Binder substitutions against a Deinococcus alpha/beta fold hydrolase

Target hydrolase: MNTGHHADVNGLQLYYERHGEASPGRSPLVLIHGGFGATETFDHLIPSLAASRPVIAVDLQAHGRTADIDRPMRFDSLADDVAALLRSLNVEQADVLGCSVGGGVALRCAIQFPPLVRKLIVISFPAASTGYFPEVVAQQRQIRREAAEHLRGGPLFKLYARLAGPGAPRG

Starting minibinder: MRIVRSERYETPFLRIDAFESDAGQEGYVLAPLPGSVGVPPERLAAELRAILAQVDPELDDVLVAAYLAR

All structures and binding effects described here were predicted, and none was measured.

1. The first design combined E26R, in the binder's third strand, with A65P and A66L, in its second helix. Predicted affinity rose, and this became the working design. R26 kept its backbone hydrogen bonds to target R118 and L120 but gave up the glutamate's salt bridge to K119. P65 packed on target S48, and L66 retained the contact with L45. As the pose shifted, binder L30 reached target I123, while binder I3 and F19 lost packing. The added packing may have outweighed the losses.

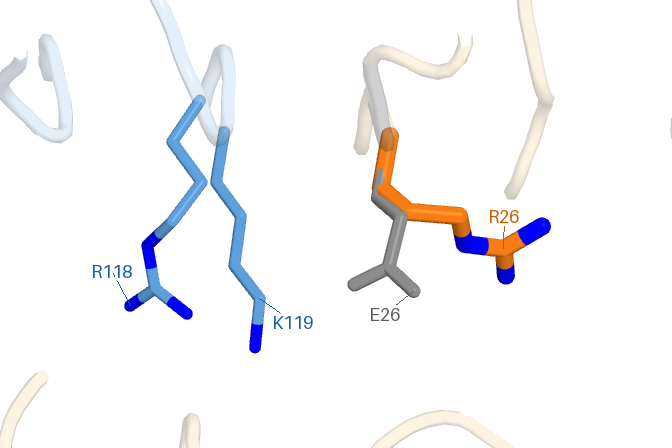
E26R beside target R118 and K119, with the old side chain gray, the new one orange and target residues blue. In every panel, a dashed line is a polar contact in that particular model; only those that persist from model to model count as bonds in the text.

2. With V29N in the third strand and E58D and V62I in the second helix, predicted affinity fell. Polar N29 largely withdrew from target V122, and the shorter D58 lost the salt bridges to target R118 and K119. I62 still met target L29, making the other substitutions likelier causes.

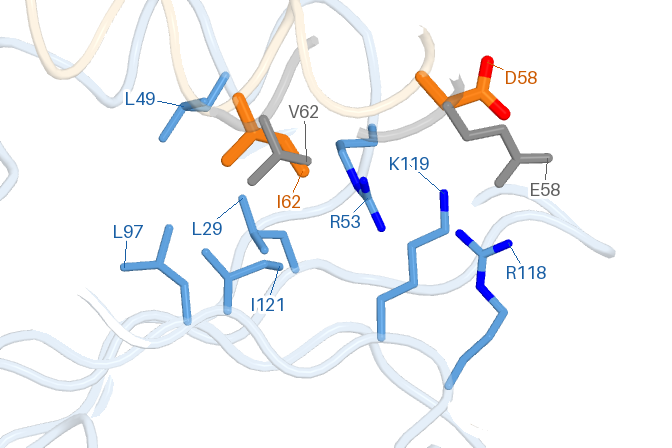
V62I and E58D near target L29, R118 and K119.

3. L66M, with A69V and R70L in the binder's tail, was predicted to be tolerated, without enough change to replace the working design. M66 extended from target L45 to F42, L97 and I123, and both tail residues packed on L45. Binder L30 and P65 lost their packing, however, which perhaps cancelled the gain.

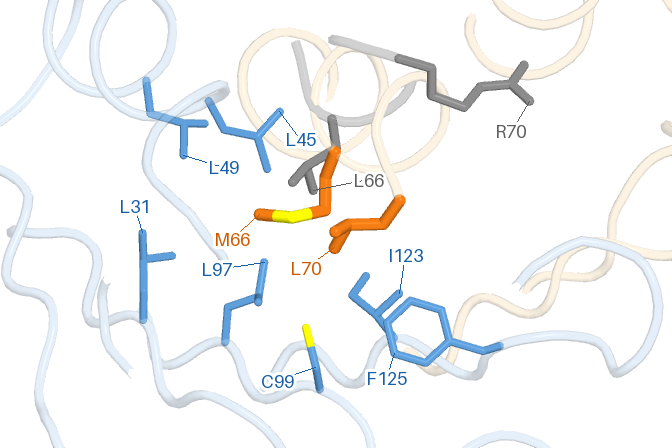
L66M and R70L near target L45, L97 and I123.

4. The combination of L30Q, L59E and R70K was expected to reduce affinity greatly. Q30 preserved the strand's backbone bonds but left target I123. In the helix, E59 exchanged packing on target I121 for salt bridges to target R26, R53 and R118, while approaching the like-charged D95. K70 lost contact with target S129. The new ion pairs apparently could not replace nonpolar packing.

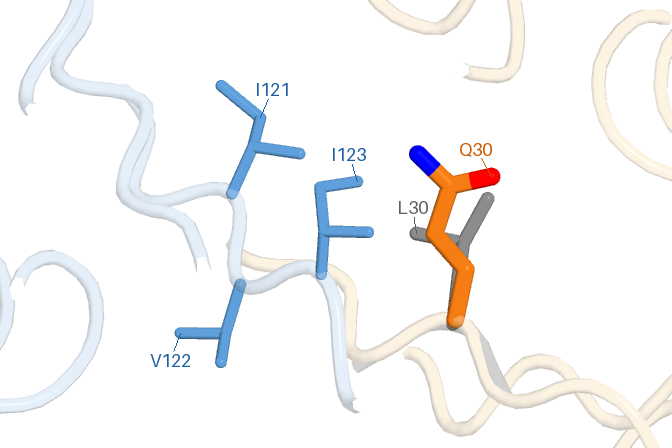
L30Q beside target I121, V122 and I123.

5. Predicted affinity was lower with D17S and F19V, in the second strand, and L66Y. Neither strand position had held the target firmly, and Y66 added target C99 and I123 to its contact with L45. These contacts did not explain the decline.

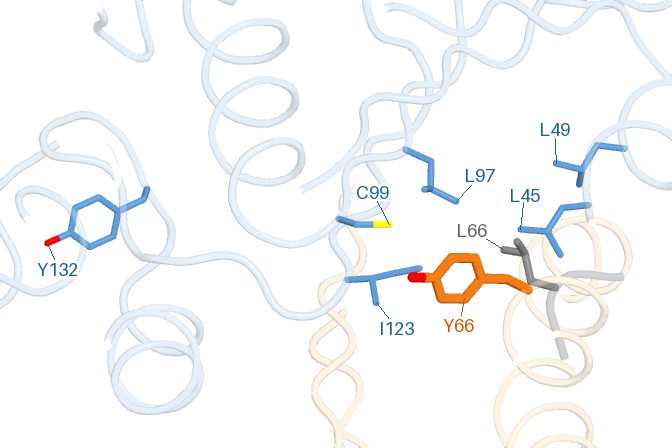
L66Y near target L45, C99 and I123.

6. A design bearing L30Y, P65Y and R70L was far less likely to bind, by the model. Y30 still packed on target I123 but lost the backbone bond to S124, suggesting that the ring disturbed strand pairing. Y65 remained against target S48, and L70 lost the contact with S129.

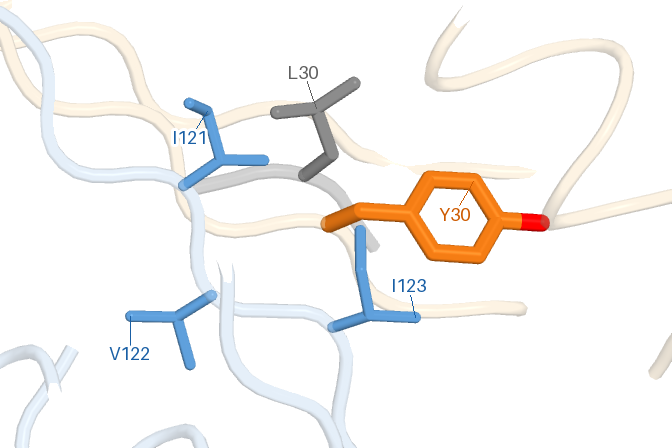
L30Y beside target I121, V122 and I123.

7. P32T, in the third strand, together with L63F and L66Y in the helix, was predicted to be damaging. T32 reached target F125, F63 packed on I121 and I123, and Y66 also reached I123. Binder V62 meanwhile came away from target L29, so the larger rings may have displaced the helix.

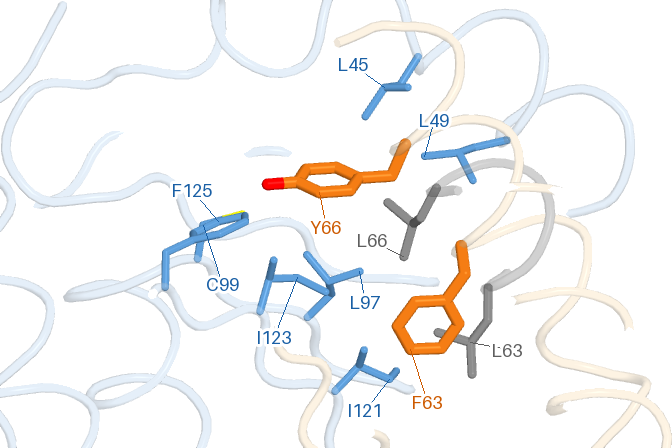
L66Y and L63F near target L45, I121 and I123.

8. Predicted affinity fell steeply with Q25R and G27T, in the third strand, and E58M. Previously, Q25 had hydrogen-bonded to the backbone of target A110, P114 and V117, G27 had lain beside L120, and E58 had paired with R118 and K119. The model could not place the new binder reliably, leaving the cause unresolved.

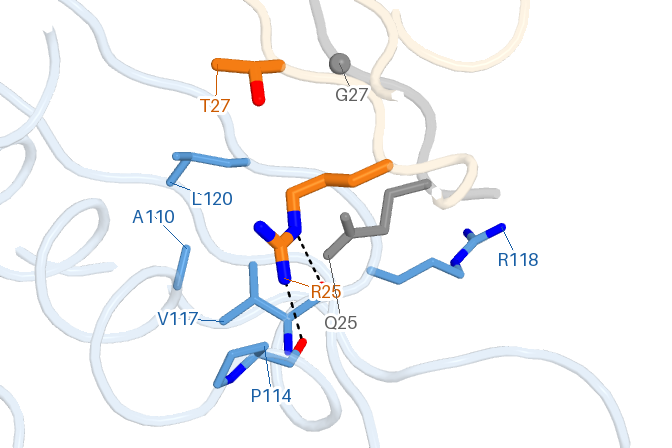
Q25R and G27T with target A110, P114, V117 and L120.

9. V62A, P65N and R70G were together expected to reduce affinity. A62 packed on target L49 instead of L29, N65 left S48 and only grazed L45, and G70 made no lasting contact. The helix and tail probably offered too little nonpolar surface.

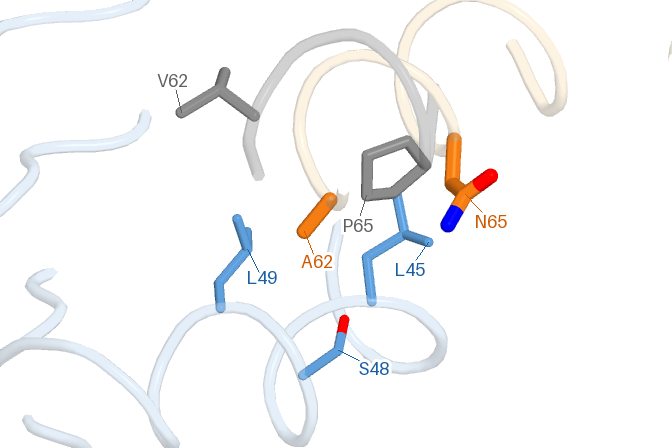
V62A and P65N near target L45, S48 and L49, with the old binder laid onto the new pose.

10. With F19L, R26A and L59M, predicted affinity was much lower. L19 lost a marginal contact with target L120, A26 kept the backbone bonds, and M59 packed on target K119 as well as I121. Such modest contact changes did not account for so large an effect.

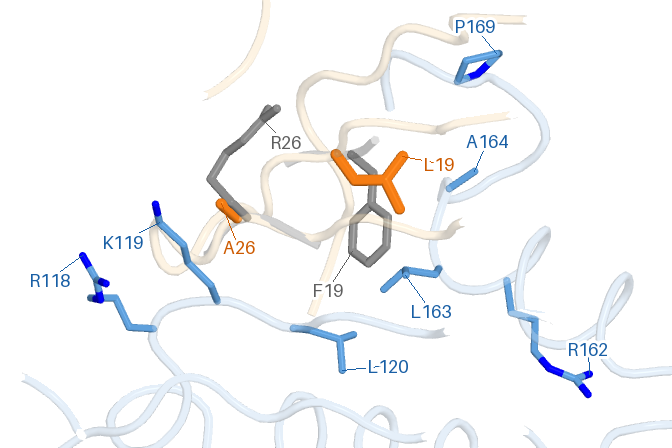
R26A and F19L with target R118, K119 and L120.

11. D17Y, Q25Y and G27I were predicted to be severely damaging. Y17 only brushed target P169. Y25 packed on target A110 and P114 but lacked the glutamine's hydrogen bonds, and I27 pressed on target L120. Lost bonds or crowding where glycine had been could have been responsible.

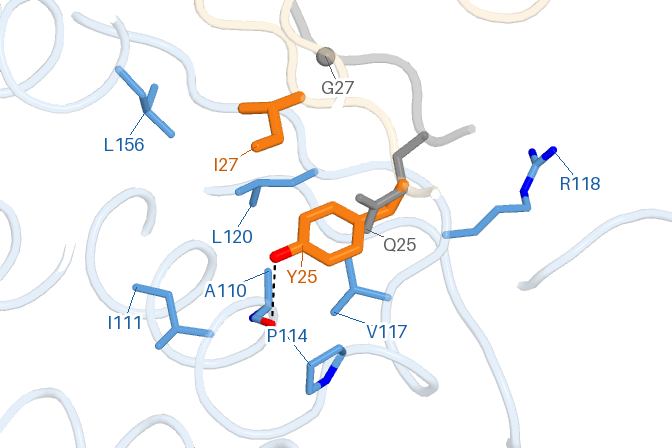
Q25Y and G27I near target A110, P114 and L120.

12. The design with I3A, near the N-terminus, E58T and P65G was less likely to bind, by the model. Position 3 stayed clear of the target. T58 offered a hydrogen bond to target K119 in place of the salt bridges, and G65 left target S48. Either loss was a plausible cause.

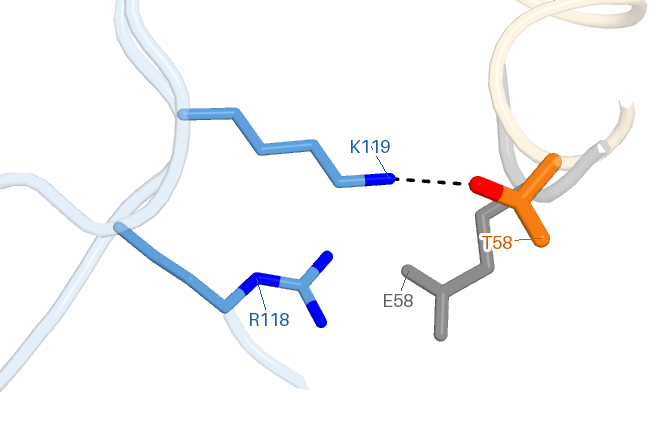
E58T beside target R118 and K119.

13. Predicted affinity dropped sharply with L30E, V62A and Y67L. E30 kept its backbone bonds but lost target I123, and A62 lost target L29. In the helix, L67 picked up I123, evidently without making good the deficit. A charge at position 30 probably suited this nonpolar surface poorly.

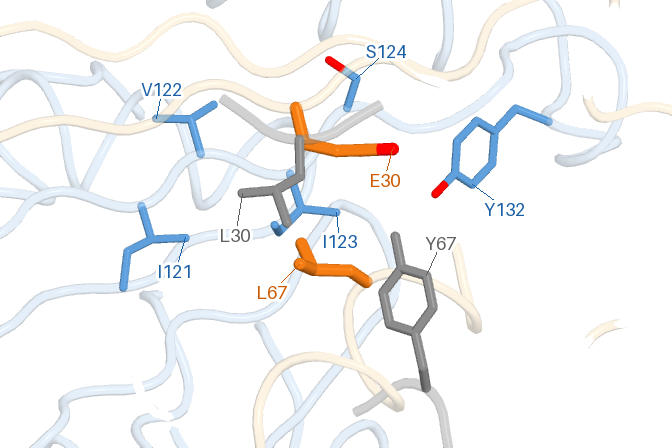
L30E and Y67L near target I121, I123 and S124.

14. M1I, R26A and G27Y lowered predicted affinity. The N-terminal residue moved from target A110 and I111 to P114, while A26 retained its backbone bonds. Y27 packed on target A110 and L120, and binder Q25 lost its bond to A110 and its packing on P114. The tyrosine may have crowded out its neighbors.

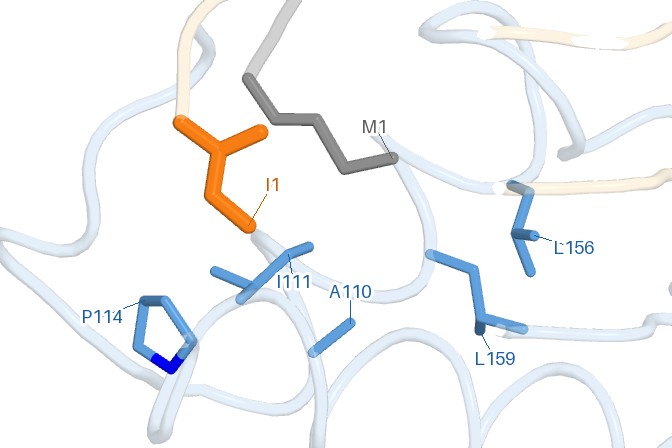
M1I near target A110, I111 and P114.

15. A31Q, in the third strand, with P65D and L66A was expected to reduce affinity. Like the alanine before it, Q31 hardly engaged the target. D65 moved from target S48 to L45, which A66 now only skimmed. Trading leucine for a nearby charge probably weakened this hydrophobic patch.

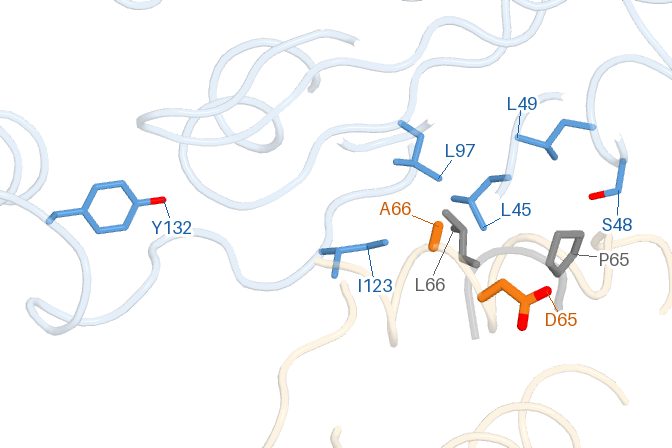
L66A and P65D near target L45, S48 and L49.

16. With L14H, in the second strand, A31E and V62I, predicted affinity was higher, and this became the working design. Position 14 remained away from the target. E31 packed on target L163, beyond the alanine's reach, and I62 kept target L29, although binder L59 lost I121. The new contact may have helped, but no substitution was tested alone.

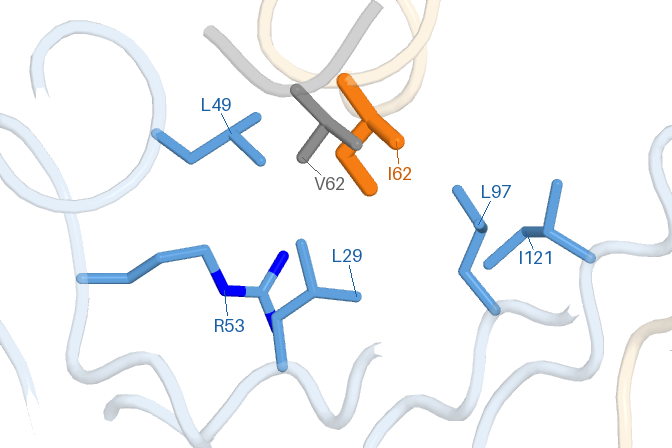
V62I near target L29, L49 and I121.

17. Q25R, D61A in the helix, and R70K left predicted affinity about the same, and the working design was retained. R25 exchanged the glutamine's hydrogen bonds for packing on target R118, while positions 61 and 70 stayed peripheral. Binder R26 lost its bond to target R118 and binder M1 left target I111, but binder L59 regained target I121. In this background, Q25 appeared replaceable.

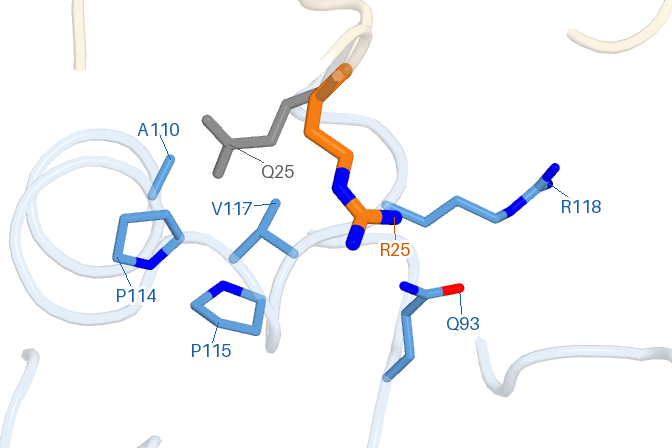
Q25R near target P114, V117 and R118.

Design 16 was the best overall. It carried L14H, E26R, A31E, V62I, A65P and A66L, with a confidently modelled interface and much higher predicted affinity than the starting binder.

Final sequence: MRIVRSERYETPFHRIDAFESDAGQRGYVLEPLPGSVGVPPERLAAELRAILAQVDPELDDILVPLYLAR

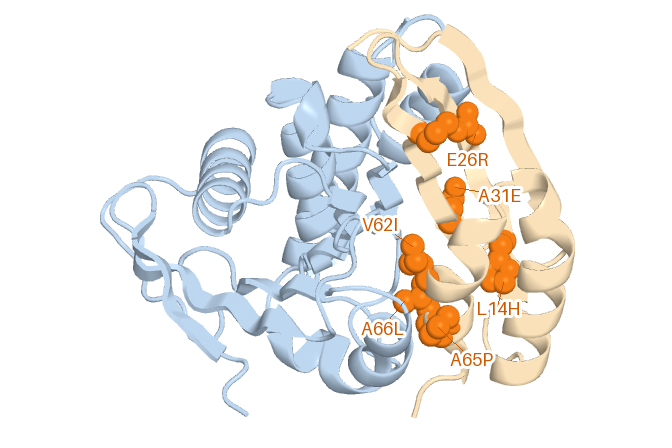
The final complex, with the target pale blue, the binder pale orange and side chains that differ from the start as orange spheres.

The predictions favored a binder that paired a strand with the target and laid a helix on the adjoining nonpolar surface, although combined substitutions made each positional preference an inference. Binder R26, Y28 and L30 made backbone bonds along target R118, L120, V122 and S124. This strand did best with glycine at 27, valine at 29 against target V122, and leucine at 30 against target I123. Binder Q25 bonded to the target backbone at one end, though arginine was tolerated once, and binder E31 reached target L163 at the other.

In the helix, the predictions favored glutamate at 58, long enough to pair with target R118 and K119, and leucine at 59. They also favored valine or isoleucine at 62 against target L29, proline at 65 against target S48 and L49, and leucine or methionine at 66 against target L45 and I123. Position 70 appeared permissive.

Substitutions to avoid, by the model, included larger residues at 27, polar or aromatic ones at 30, shorter or uncharged ones at 58, alanine at 26 or 62, and tyrosine or alanine at 66. Extra contacts alone did not reliably raise predicted affinity.